# Mutating a nanobody against acylphosphatase

The target is an acylphosphatase from Schizophora flies: MSTILHCDFEVFGIVQGVSFRMFTEKQANKLGVRGWCMNTRDDTVKGEIQGPPEAFNQMKIWLEKTGSPTSRIDKAIFGQIKEIESFTFDNFSIRY

The starting binder is a 124-residue nanobody: EVQVVESGGGLVQPGGSLRLSCAASGFTSSFRISIMAWYRQAPGNQHERVAIILDDGSAFYRDSVKGRFTISRDNAKNTGYLQMNSLKSEDTAVYYCATVLVSTDGYGSFKSYWGQGTQVTVSS

Backbone model:
Amino acid sequence: MSTILHCDFEVFGIVQGVSFRMFTEKQANKLGVRGWCMNTRDDTVKGEIQGPPEAFNQMKIWLEKTGSPTSRIDKAIFGQIKEIESFTFDNFSIRY
Amino acid sequence: EVQVVESGGGLVQPGGSLRLSCAASGFTSSFRISIMAWYRQAPGNQHERVAIILDDGSAFYRDSVKGRFTISRDNAKNTGYLQMNSLKSEDTAVYYCATVLVSTDGYGSFKSYWGQGTQVTVSS
Repeated sequence: MSTILHCDFEVFGIVQGVSFRMFTEKQANKLGVRGWCMNTRDDTVKGEIQGPPEAFNQMKIWLEKTGSPTSRIDKAIFGQIKEIESFTFDNFSIRY
Repeated sequence: EVQVVESGGGLVQPGGSLRLSCAASGFTSSFRISIMAWYRQAPGNQHERVAIILDDGSAFYRDSVKGRFTISRDNAKNTGYLQMNSLKSEDTAVYYCATVLVSTDGYGSFKSYWGQGTQVTVSS
């Protein structure tokens, strides 16, 4: 039985208009993380991430510390991390 | 050179307790431990994950040890612990600590390091 971790997230700062969602998708694909991200009306980016613990935690760190090259991350908020039995998303997608 | 060293194993009677420790060293402050996990292997079996703890303290357990085992970590000491209570003969195995290191800036890949293992024997 493989462990898949899941949480939602919201990232605050200068994260819209800086290709943040595109780079989030690229990083998720590199790590094998599935889920989605979207811009909000409050100038944040939110979404969900799922993956094996190693990839999940690396993706979480990227959202907290790195982001896209021109972004400024002021903070990232993550929901409760849950263990799930299998992926519920087929890929990582950008939502509009 | 990154090293992971387990300790705390031994011989104990059923119903007893042991506390395992896992100390990681040999890396610079540009890296940190993102995940610590305990695996075990009994003779003739594959490794199985017993417990895992993330850097935020979230912990997850194999069903057969829930309520009996508690994983914890001390990030300042780069050390993790597995408190094993109400031990059963089926818990007899070599216990391995695995650590996953990541760069603090989030751009680097992660890498796993394993200790040499510590024997836990539960026998009358």

The site is largely helical, centered on the target's stretch from P53 to T66, with L5, I81 and E83 alongside. The binder's CDR1 meets P53, E54, N57 and I61, its CDR2 reaches from P53 and N57 to the L5 patch, and its CDR3 runs along E54, Q58 and T66. Residues are numbered sequentially along each chain, not by an antibody scheme.

All structures and binding effects here are computed, not measured. Each mutant is made from, and compared with, the best design so far, called the incumbent.

1. F60L, in CDR2, brings a large predicted loss. The binder's phenylalanine lies against the target's L5, I81, K82 and E83, and with leucine the complex cannot be modelled reliably. A broad, flat ring probably covers this patch better than a smaller, branched side chain.

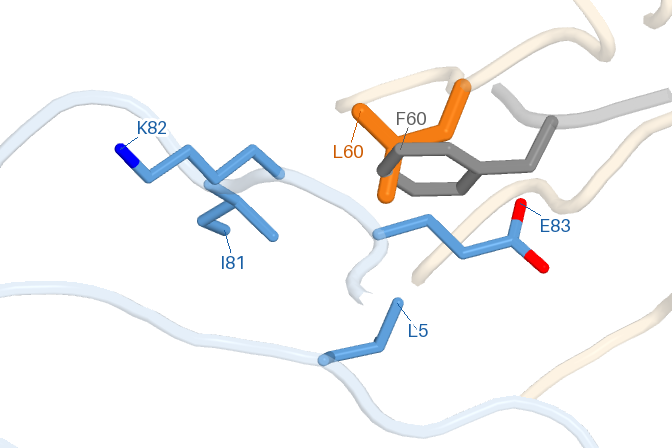
F60L with target L5, I81, K82 and E83; in the close-ups, the old side chain is gray, the new one orange and the target's residues blue. Only one of the repeated predictions is pictured each time, with dashes for its possible hydrogen bonds; the description keeps to bonds found in a majority of the models.

2. L54I, also in CDR2, comes out far behind in the prediction. Leucine touches the target's L5 and I81, while the isoleucine mutant finds no convincing placement. The two side chains are equal in size, so branching closer to the backbone may be the problem.

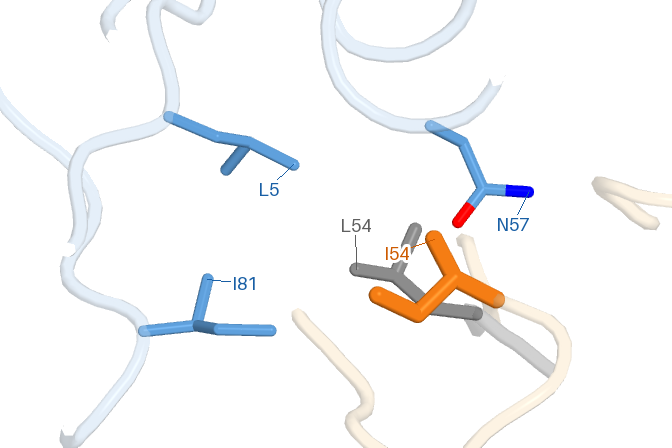
L54I with target L5, N57 and I81.

3. With L54M, predicted affinity is much lower. Methionine is hydrophobic too, but no dependable model shows it taking over leucine's contacts with target L5 and I81. The position seems to need a particular shape as well as a greasy surface.

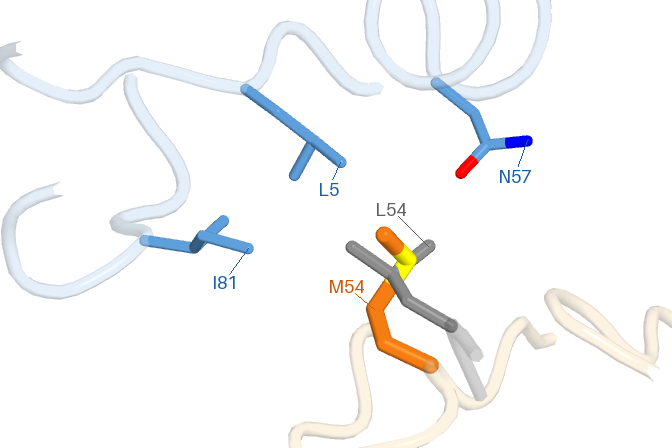
L54M beside target L5, N57 and I81.

4. V100T, in CDR3, is a predicted gain and becomes the incumbent. Both side chains rest against the target's E54. Threonine keeps valine's shape while swapping a methyl for a hydroxyl, which may suit a charged neighbor better, although no new hydrogen bond appears.

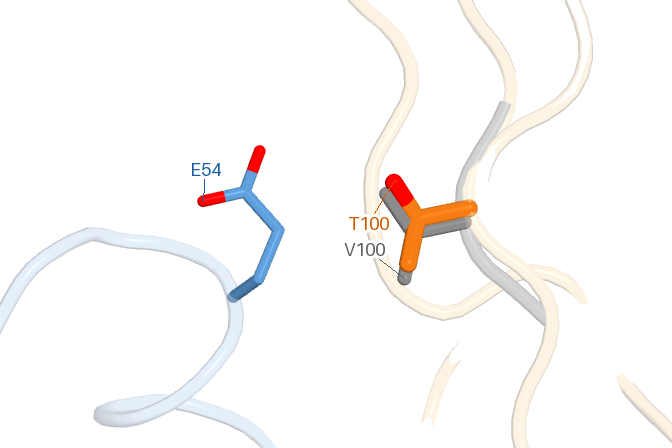
V100T next to target E54.

5. F60Y falls far behind the new incumbent in the prediction. Tyrosine adds only a hydroxyl to the ring that covers target L5, I81, K82 and E83, yet the binding arrangement becomes uncertain. There may be no room for that group, or no partner to make up for burying it.

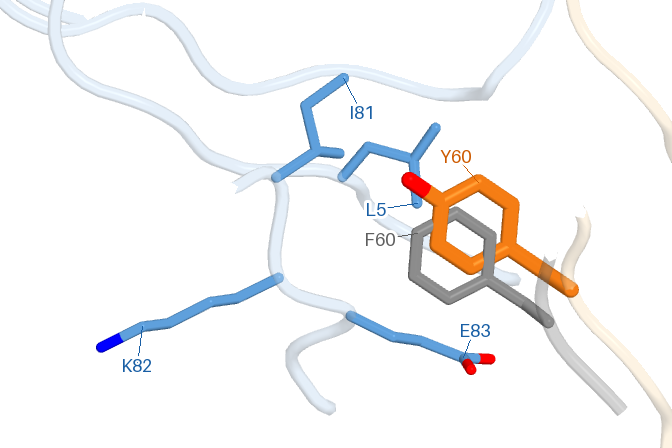
F60Y with target L5, I81, K82 and E83.

6. F60I gives a predicted loss. Isoleucine still reaches target L5 and I81 but gives up K82 and E83, again suggesting that the ring's breadth matters. The binder also shifts: among other changes, its D56 gains a salt bridge to target K60, while its R32 leaves target I61 and its L54 leaves target L5.

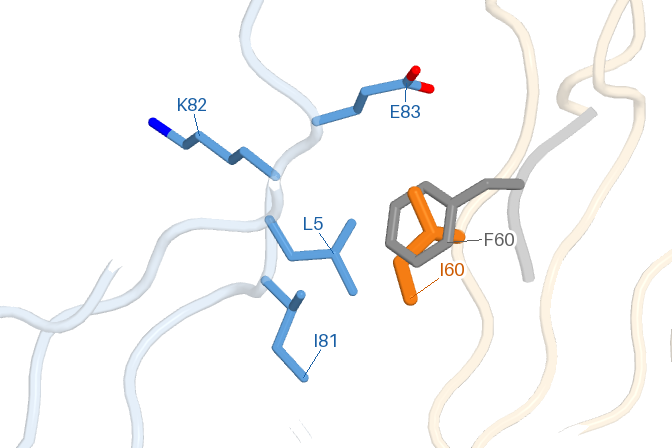
F60I with target L5, I81, K82 and E83.

7. F110Y, in CDR3, leaves predicted affinity about level and is not kept. Either ring sits against target E54 and A55, and tyrosine also leans on Q58. Elsewhere, binder D56 pairs with target K60 while binder L54 loses target I81, so the changes may offset one another.

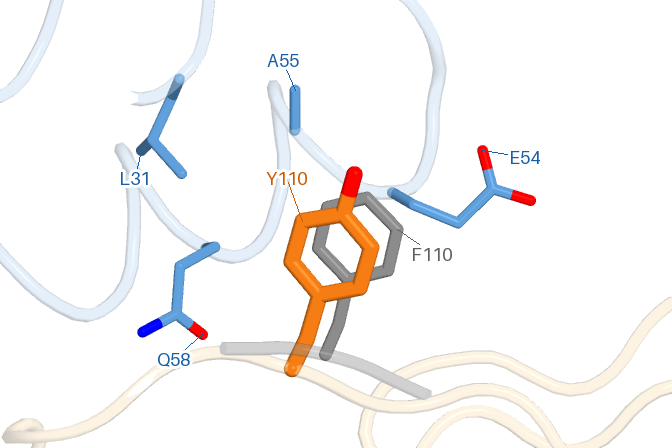
F110Y among target L31, E54, A55 and Q58.

8. L54A comes out behind in the prediction. The nanobody adopts a different pose, with alanine touching target K75 instead of L5 and I81. Together with the other substitutions here, this suggests that leucine helps hold the original orientation.

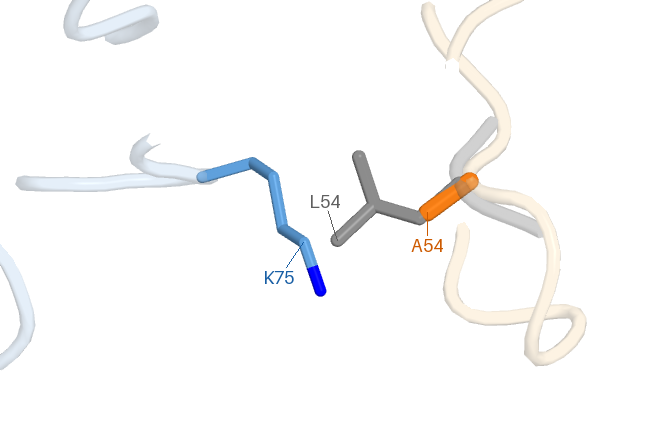
L54A near target K75, with the old binder laid onto the new pose.

9. D55Q, in CDR2, lowers predicted affinity sharply. Aspartate hydrogen-bonds to the target's N57, and the glutamine mutant has no trustworthy bound structure. Glutamine can form hydrogen bonds too, so its extra length or missing charge may be responsible.

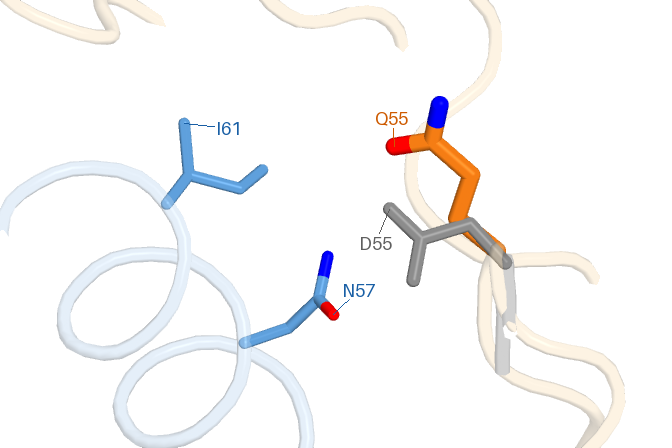
D55Q with target N57 and I61.

10. R32M, in CDR1, produces a large predicted gain and joins V100T in the incumbent. Like arginine, methionine lies against target I61, but it plausibly suits that hydrophobic side chain better because it carries no charge. Binder L54 trades target I81 for N57, and binder D55 ends up near the like-charged target E64. The salt bridge from binder D56 to target K60 also forms, though it appears in earlier mutants that bring no gain.

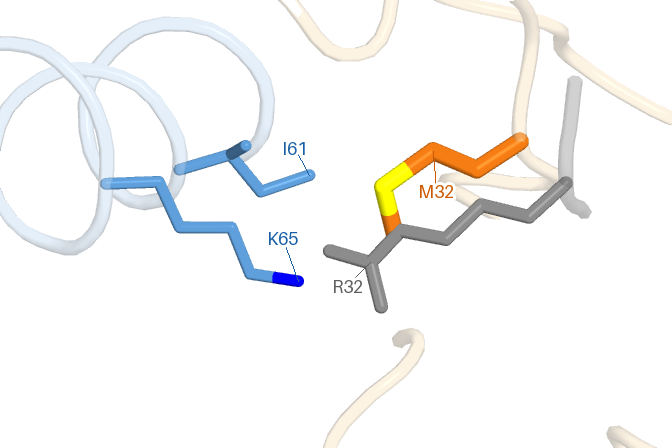
R32M beside target I61 and K65.

11. S109D, in CDR3, makes little difference to the prediction, and the incumbent stays. Serine only grazes target Q58, and aspartate brushes Q58 and K30 without forming a salt bridge. Binder Y107 loses its hydrogen bond to the backbone of target G67. The added charge seems too peripheral to help.

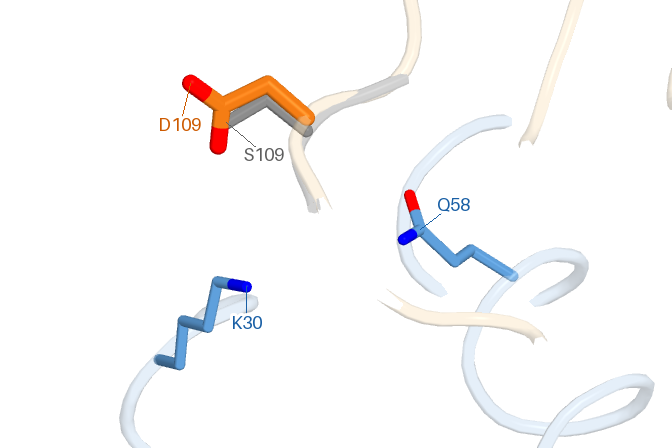
S109D with target K30 and Q58.

12. D55P is a large predicted loss. Proline touches target N57 but cannot reproduce aspartate's hydrogen bond, and its rigid ring may distort the loop. Binder S34 also loses its backbone hydrogen bond to N57, and binder M32 leaves target I61. New contacts, such as binder V102 against I61, apparently do not compensate.

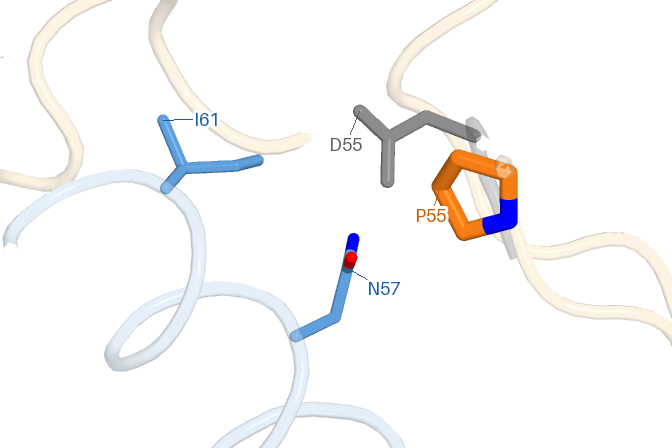
D55P beside target N57 and I61.

13. Predicted affinity drops steeply with M32S. Serine makes no lasting contact in place of methionine's with target I61, and hydrogen bonds from binder G106 to target Q27 and from binder Y107 to target W62 disappear. Being uncharged seems insufficient here without the hydrophobic reach to meet I61.

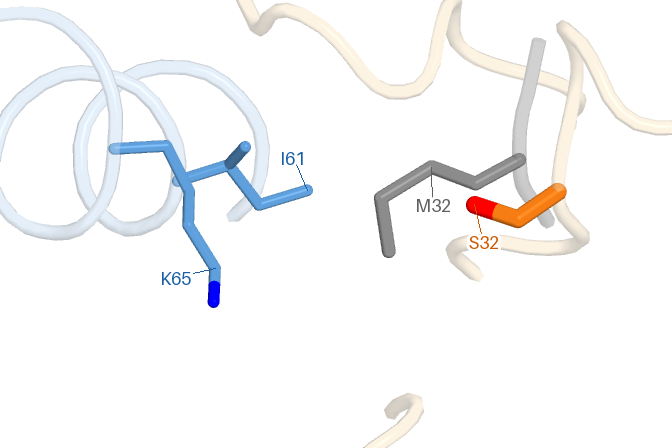
M32S with target I61 and K65.

14. S34L, in CDR1, ends up far behind in the prediction. The binder's serine hydrogen-bonds to target N57 through both backbone and side chain, whereas the mutant cannot be placed with confidence. Leucine removes the hydroxyl and probably crowds a spot where the chains come close.

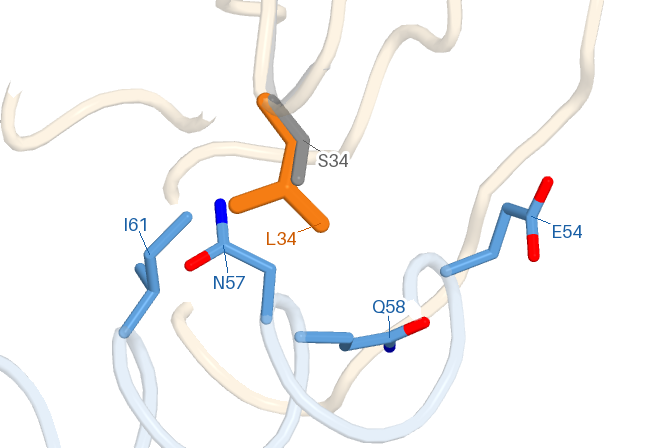
S34L laid onto the earlier design's pose, with target E54, N57, Q58 and I61.

15. For I35Y, next door in CDR1, the predicted loss is large. Isoleucine nestles against target P53, E54 and N57, and no reliable complex emerges with tyrosine. The ring may simply be too big for that space.

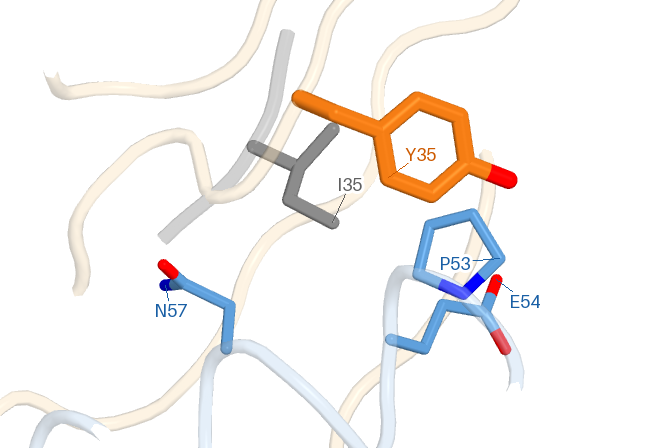
I35Y among target P53, E54 and N57.

16. T104P, in CDR3, roughly ties with the incumbent in the prediction and is not carried forward. Threonine has no consistent target contact, and proline only skims target I61 and K65. Binder Y107 loses its hydrogen bonds to target W62 and G67, which suggests that they are not essential.

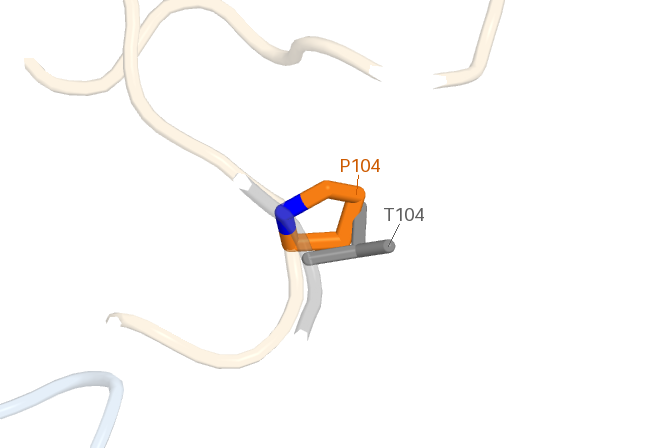
T104P, with no target residue close enough to be drawn.

17. With D55E, predicted affinity is far lower. Glutamate keeps the hydrogen bond to target N57, stays near target E64 and adds a salt bridge to target K60. Binder Y107 gains a backbone hydrogen bond to target K30, while binder F110 loses one to target Q58. These contacts do not explain so large a loss.

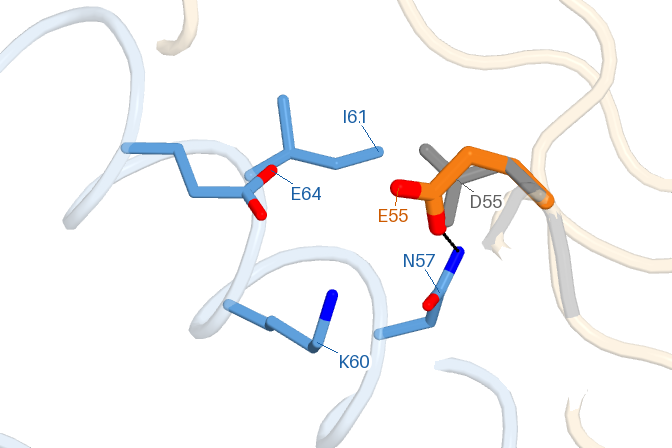
D55E with target N57, K60, I61 and E64.

The best design carries V100T and R32M, and it comes out far ahead of the start in the prediction, with a confidently modelled interface: EVQVVESGGGLVQPGGSLRLSCAASGFTSSFMISIMAWYRQAPGNQHERVAIILDDGSAFYRDSVKGRFTISRDNAKNTGYLQMNSLKSEDTAVYYCATTLVSTDGYGSFKSYWGQGTQVTVSS

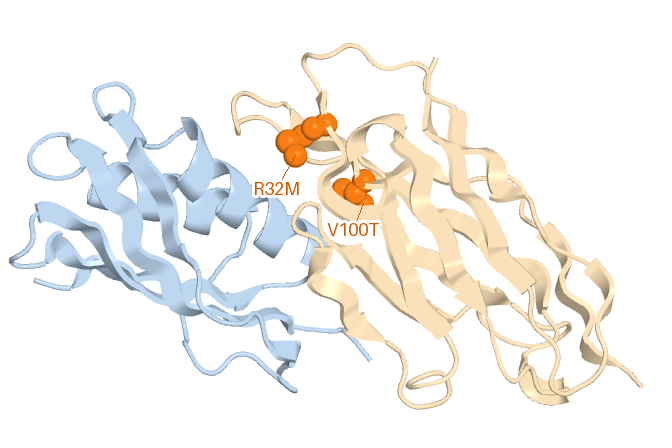
The final complex, with the target pale blue, the binder pale orange and the side chains changed by R32M and V100T as orange spheres.

The predictions favor closely fitted hydrophobic side chains around a polar center at target N57. On the binder, that means methionine at 32 against target I61, isoleucine at 35 against target P53, leucine at 54 against target L5, and phenylalanine at 60 across target L5, I81 and E83. Short polar residues are favored at the center, where binder S34 and D55 hydrogen-bond to N57, and threonine is preferred to valine at 100, beside target E54.

The rest of CDR3 contributes packing and backbone hydrogen bonds, and the mutations tried at 104, 109 and 110 are tolerated without predicted benefit. The predictions argue against adding bulk at binder positions 34 and 35, putting arginine or a short polar residue at 32, and replacing L54, D55 or F60, even with close chemical relatives.